User: My target is a rhodanese domain-containing protein from Clostridium: MKEITTLKLKKIIETNPNTYIIDVRDKIHYDAGHIKNSINVPLYELEDFSTELPRDKDIYVICKVGNKSSNAVLMLNELGFENCINVRGGMLSYDGITEKTVR

My starting minibinder has 67 residues: DPEAGLSNNEKTARMFERIKERMIAAGRADPRFMRFLDRMIYVFIYMAKNGDDPDEVEAALAELAQQ

Co-folded model of the target and the binder:
Amino acid sequence: MKEITTLKLKKIIETNPNTYIIDVRDKIHYDAGHIKNSINVPLYELEDFSTELPRDKDIYVICKVGNKSSNAVLMLNELGFENCINVRGGMLSYDGITEKTVR
Amino acid sequence: DPEAGLSNNEKTARMFERIKERMIAAGRADPRFMRFLDRMIYVFIYMAKNGDDPDEVEAALAELAQQ
């Protein structure tokens, strides 16, 4: 399983603002604070959402602490997605730019 | 919607159950992936009933490994 740290993810985002990030936390946690431009895909929606995933770029998968997202990456790998990368340490460790969902 | 009223943890368990059923039906029942799916189903059902306490989740996984 591919993994990176939150520090390395922060540097990747700073270099490429089009970095593709899915946040598998529940919507209430995502809305309260998430990485700018990340896409909320609660884990129970992930299989259905997987048809929307890009095949031509890396997919960074994040949750609160890195456990739920590691299981998401394992599931996606077995479904044939080889370009998924777990973000170790999750949102608790991420110290880059975040935003709240605007109402 | 047949999932109306389910918690997000119950919905997640149901997703893993559907994946398991499809892999079996397709003749793609790799034993390691089946064990992963069974663990995910167990964990998400456990959390739906008991909450997301990490210590209790570890205890539930340890009990599952003994069966």

Where do they meet?

Expert: The binder's first helix lies against target Asp26, Leu43, Tyr44, Glu47 and Met75. Its second also reaches target Lys68, Asn71, Leu74 and Glu78. Every structure and effect here comes from a computed model of the interface, not from measurement.

User: Binder Thr12 and Met15 both touch target Leu43 and Tyr44, and Met15 also meets Glu47 and Met75. Which way does T12Y+M15Y shift affinity?

Expert: Sharply downward, most likely. No reliable binding arrangement emerges, perhaps because two added rings crowd this patch.

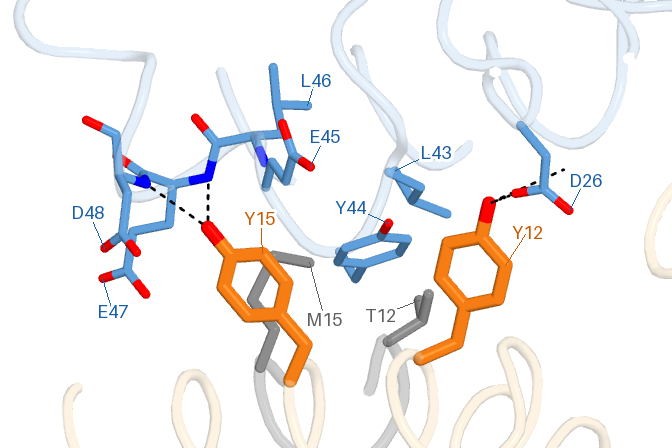
T12Y+M15Y near target Leu43, Tyr44 and Glu47, with old side chains gray, new ones orange and target residues blue. In every panel, a dashed line is a polar contact in that particular model; a bond that most other predictions lack is treated as absent in the text.

User: What happens with T12N+R28V? Besides Thr12, it replaces a binder loop arginine that grazes target Glu78.

Expert: Binding likely falls steeply, and the binder's placement becomes uncertain. Asparagine lacks threonine's methyl group, which may suit target Leu43, but either change could be responsible.

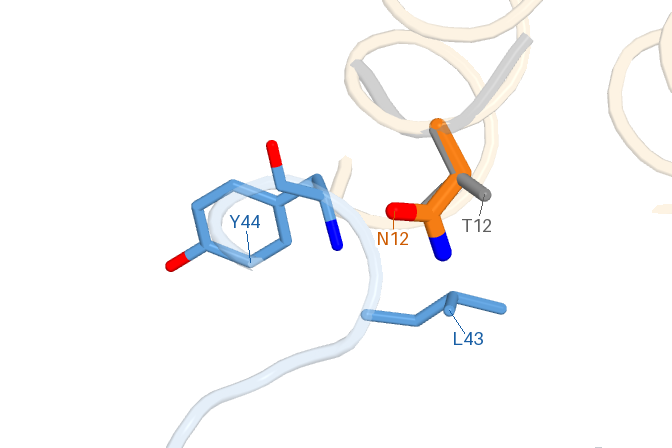
T12N overlaid on the earlier pose, beside target Leu43 and Tyr44.

User: Binder Lys11 rests against target Tyr44. How would you describe the impact of K11Y?

Expert: Strongly negative, most likely, with no dependable contacts. Lysine's flexible chain may lie along that ring better than another ring can.

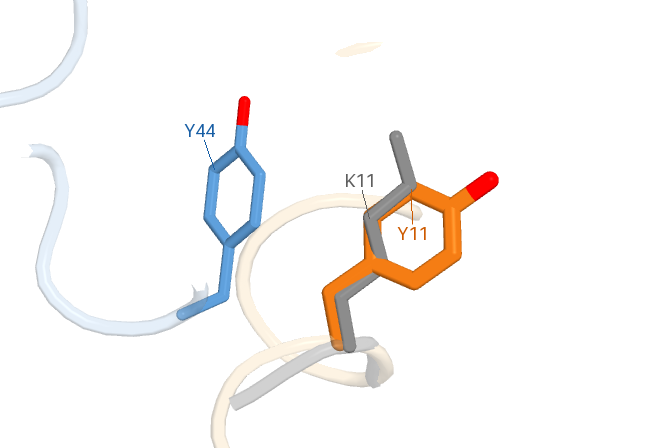
K11Y overlaid on the earlier pose, beside target Tyr44.

User: What would you expect K11I to do at that same contact?

Expert: Probably weaken binding greatly. The docking is again unresolved. Neither an aromatic nor a branched side chain stands in for lysine, suggesting that its flexibility or charge matters.

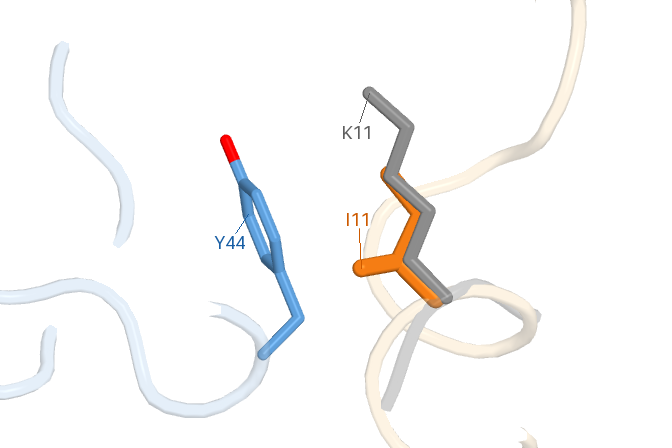
K11I overlaid on the earlier pose, beside target Tyr44.

User: R28M alone, at the arginine grazing target Glu78: good or bad for binding?

Expert: Bad, with a large predicted drop and no settled placement. So slight a contact hardly explains it, though both replacements of Arg28 remove a positive charge near an acid.

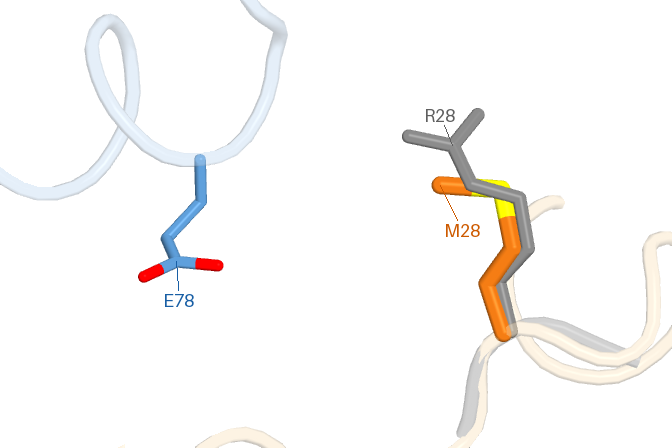
R28M overlaid on the earlier pose, near target Glu78.

User: Binder Arg22 forms a salt bridge with target Glu47, Met23 brushes target Leu79, and Phe33 leans on target Glu78. Which direction for R22Q+M23I+F33M?

Expert: Affinity likely drops a long way, leaving no clear interface. Losing the charge pair or the ring could be costly, but the effects cannot be separated.

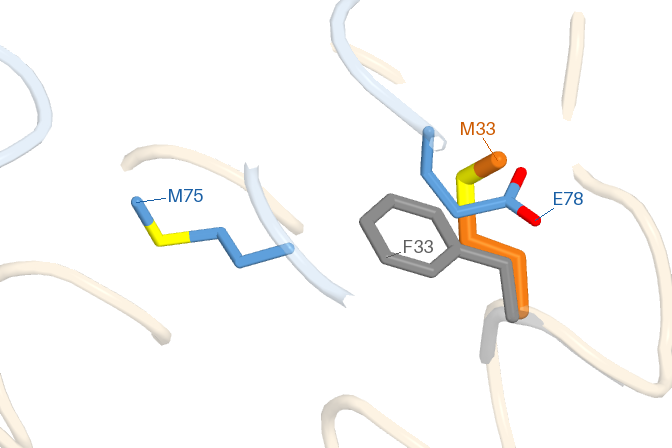
F33M overlaid on the earlier pose, near target Met75 and Glu78.

User: What happens with T12L+F36T? Binder Thr12 sits on target Leu43 and Tyr44, while Phe36 covers target Asn71, Leu74 and Met75.

Expert: Binding likely goes far down, and the candidate cannot be placed reliably. Threonine may be too small to replace the ring, or leucine too large for position 12.

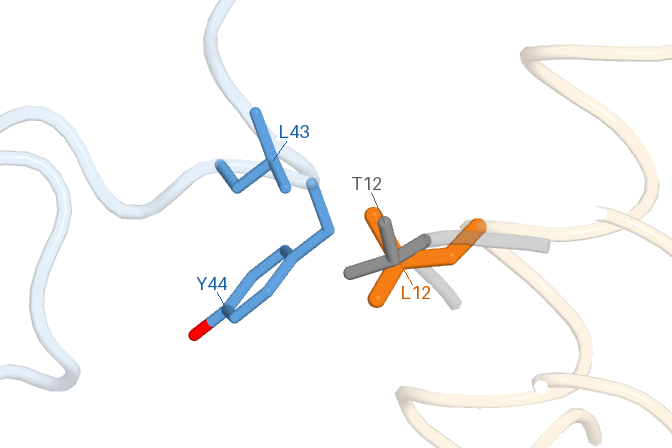
T12L beside target Leu43 and Tyr44.

User: What is the impact of T12Q+M40L, changing that threonine and the binder methionine against target Asn71?

Expert: Very negative, most likely, with no trustworthy arrangement. Every Thr12 replacement so far is larger, hinting at limited room, but each comes with another change.

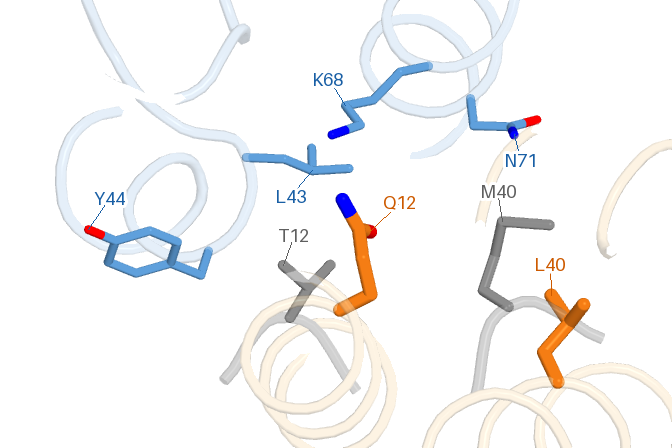
T12Q+M40L overlaid on the earlier pose, with target Leu43, Tyr44, Lys68 and Asn71.

User: What should F33E+F36Y do? Both binder rings lie along the target helix carrying Asn71 and Glu78.

Expert: Probably weaken binding severely. The contacts are uncertain, but the new glutamate may repel target Glu78, and tyrosine's hydroxyl may be awkward to bury.

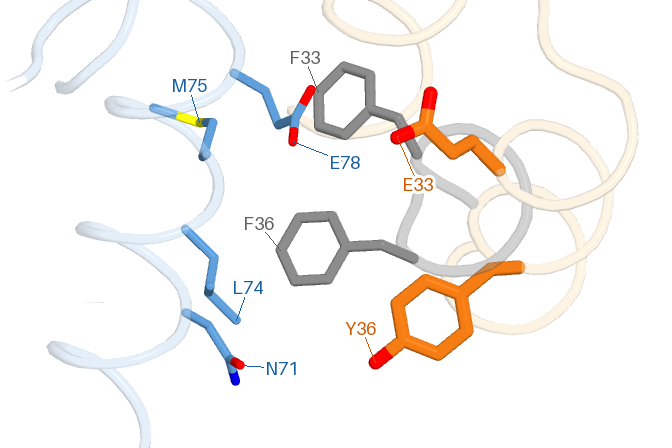
F33E+F36Y overlaid on the earlier pose, with target Asn71, Leu74, Met75 and Glu78.

User: F33R+F36M, at those same rings: good idea or bad?

Expert: Bad, as predicted binding drops heavily. Binder Arg33 meets target Leu74, while Met36 only skims target Asn71 and Leu74. Binder Phe16 moves from target Met75 to Asn71, and binder Arg18 gains a salt bridge to target Glu47, but Met15 loses target Tyr44. The rings may together keep the binder seated.

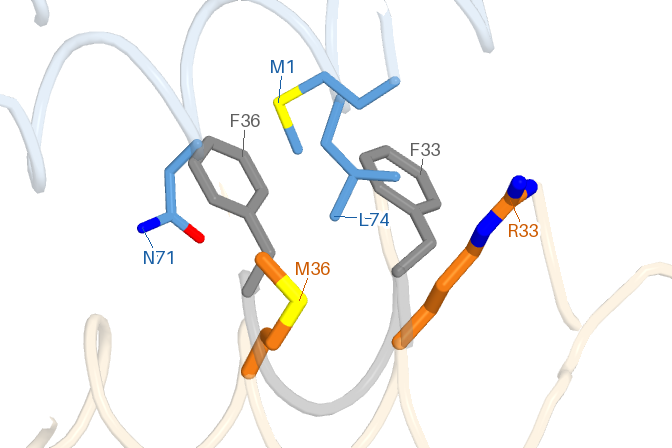
F33R+F36M near target Asn71 and Leu74, with the old binder overlaid on the new pose.

User: Binder Asn8 hydrogen-bonds to target Asp26 and touches target Tyr44. Which way does N8L shift affinity?

Expert: Likely far downward, with no convincing docking. Leucine is similar in size but cannot make that side-chain hydrogen bond, which suggests the polar group matters.

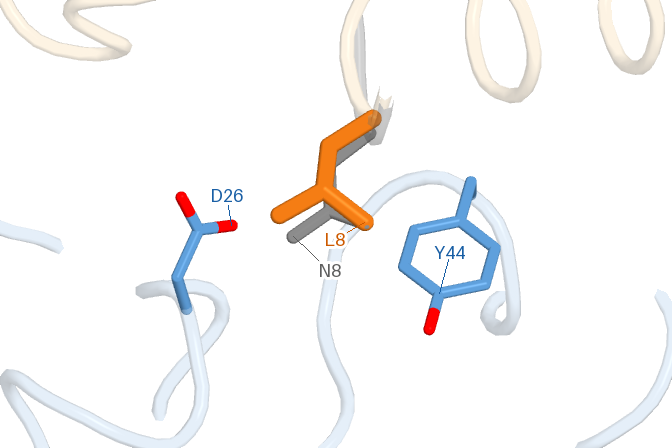
N8L beside target Asp26 and Tyr44.

User: What happens with N8H+F36A, replacing that asparagine and the ring over target Asn71, Leu74 and Met75?

Expert: Binding likely plunges, and the interface is undefined. Histidine may miss asparagine's bonding geometry, while alanine offers little packing surface.

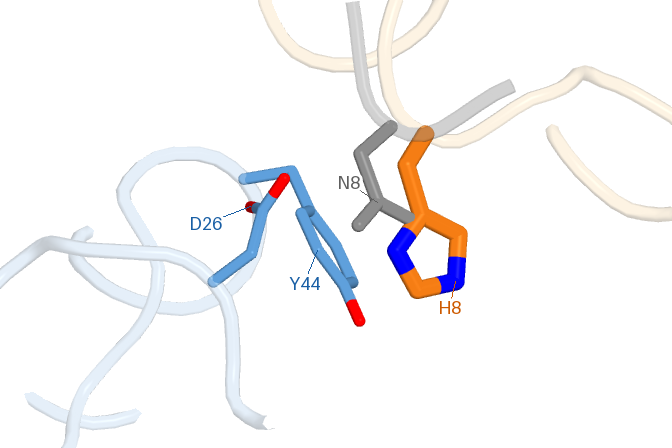
N8H beside target Asp26 and Tyr44.

User: Binder Glu21, in the first helix, has no lasting target contact. What is the impact of E21A?

Expert: Positive, most likely, and this candidate replaces the start as the running best. Ala21 makes no lasting contact either, so contacts don't explain the gain. Alanine may stabilize the helix.

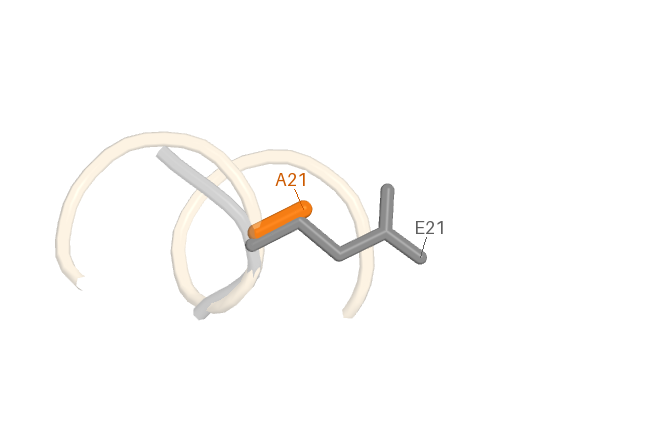
E21A, with no target residue close enough to draw.

User: On that background, what would you expect from M15R+F33N+F44W? Binder Met15 touches target Leu43, Tyr44, Glu47 and Met75, Phe33 meets target Glu78, and Phe44 meets target Leu43.

Expert: Probably much weaker binding, with no credible placement. Arginine, like tyrosine, may fit methionine's largely hydrophobic site poorly, though the other changes could matter as much.

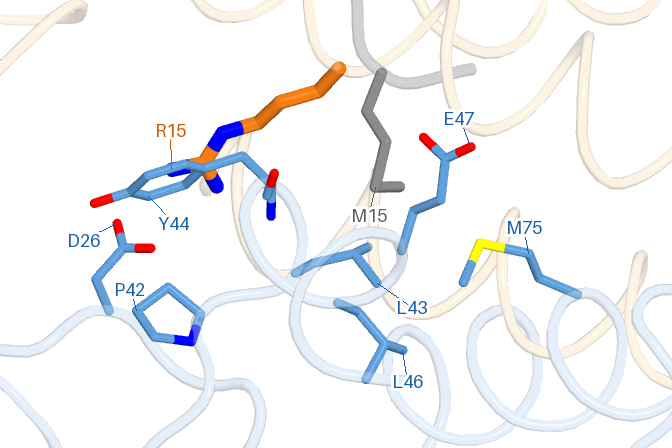
M15R overlaid on the earlier pose, with target Leu43, Tyr44, Glu47 and Met75.

User: Binder Ile19 touches target Glu47 and Met75, and Met23 brushes target Leu79. I19V+M23Q: good or bad?

Expert: Good. Predicted affinity rises, and both join E21A in the running best. Val19 keeps target Glu47 but leaves Met75, and Gln23 still brushes Leu79. Binder Arg18 gains a salt bridge to target Glu47, binder Arg22 now also lies against that glutamate, and binder Phe33 reaches target Leu74. The smaller valine may let its neighbors settle closer, but neither change is tested alone.

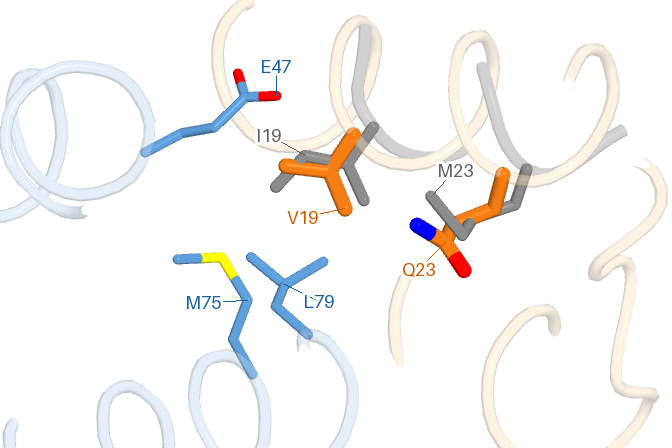
I19V+M23Q near target Glu47, Met75 and Leu79.

User: Binder Phe44 touches target Leu43. In the binder's third helix, Pro54 grazes target Lys68 and Ala65 has no consistent contact. Which direction for F44Y+P54Q+A65E?

Expert: Upward, most likely, and all three enter the running best. Binder Tyr44 keeps target Leu43, and Glu65 remains without a steady partner. Gln54 lies against target Asp26 and Lys68, hydrogen-bonding to the latter. Binder Ala62 gains target Val65, and binder Glu58 now bonds to target Asn67 through its backbone, although binder Phe36 and Asp55 lose target Met75 and Lys64, respectively. A better-seated third helix is plausible, but no single change can take the credit.

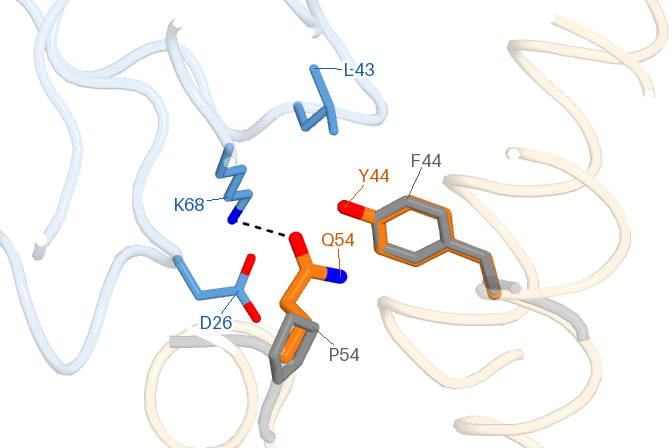
F44Y+P54Q near target Asp26, Leu43 and Lys68.

User: What happens with N8D+Y44F? Binder Asn8 bonds to target Asp26, and binder Tyr44 rests on target Leu43.

Expert: Binding likely goes down. Asp8 still touches target Asp26 and Tyr44, but trades the hydrogen bond for neighboring negative charges. Phe44 keeps target Leu43, while binder Glu56 loses target His29. The missing bond would fit the N8L result, though the lost hydroxyl may contribute.

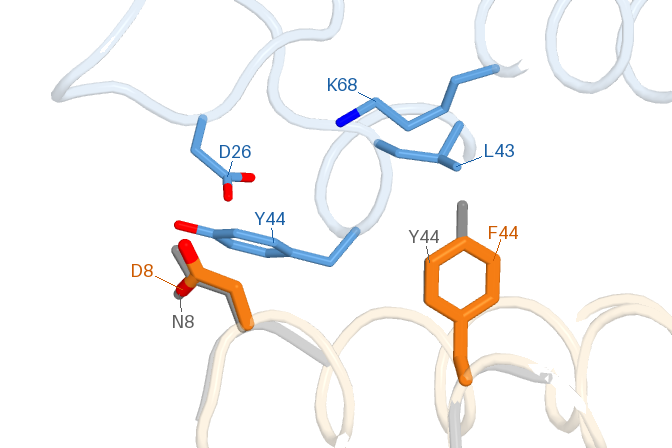
N8D+Y44F near target Asp26, Leu43, Tyr44 and Lys68.

User: Binder Phe16 now contacts target Leu43 and Met75. What is the impact of F16I?

Expert: Strongly negative, most likely. Ile16 only grazes Met75, and binder Phe33 loses target Leu74. Isoleucine seems too short to span this hydrophobic patch.

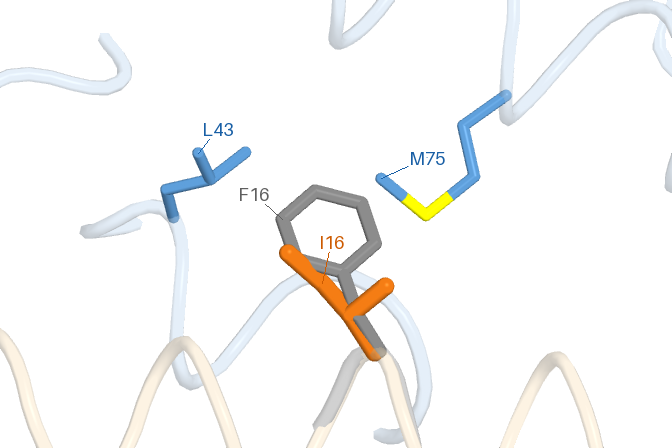
F16I beside target Leu43 and Met75.

User: Which design is best overall?

Expert: The one carrying I19V+E21A+M23Q+F44Y+P54Q+A65E, predicted to bind far better than the start, with a confidently modelled interface: DPEAGLSNNEKTARMFERVKARQIAAGRADPRFMRFLDRMIYVYIYMAKNGDDQDEVEAALAELEQQ

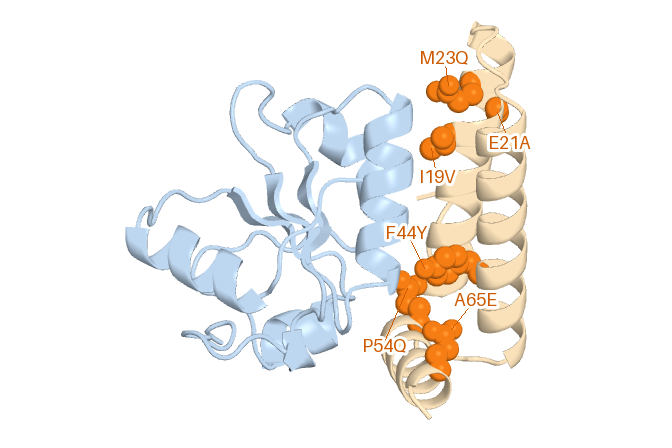
The final complex, with the target pale blue, the binder pale orange and side chains that differ from the start as orange spheres.

User: What does this target want from a binder?

Expert: The predictions favor close packing over target Leu43, Tyr44 and Met75, supplied by a small Thr12, a flexible Met15 and an aromatic Phe16, with binder Phe33 and Phe36 along the helix bearing target Leu74. Of these five, only Phe16 is tested alone.

Around that core, they favor a neutral hydrogen-bond donor, Asn8, for target Asp26, Lys11 along target Tyr44, Arg18 and Arg22 for target Glu47, and Arg28 near target Glu78. Polar third-helix residues, including Gln54 and Glu58, engage target Lys68 and its neighbors, and alanine is preferred to glutamate at binder position 21.

They disfavor shrinking Phe16 or putting hydrophobic residues at binder positions 8, 11 and 28. Less certainly, since these changes come in groups, they disfavor enlarging positions 12 and 15, replacing the phenylalanines at 33 and 36, and adding acids at 8 or 33, opposite target Asp26 and Glu78.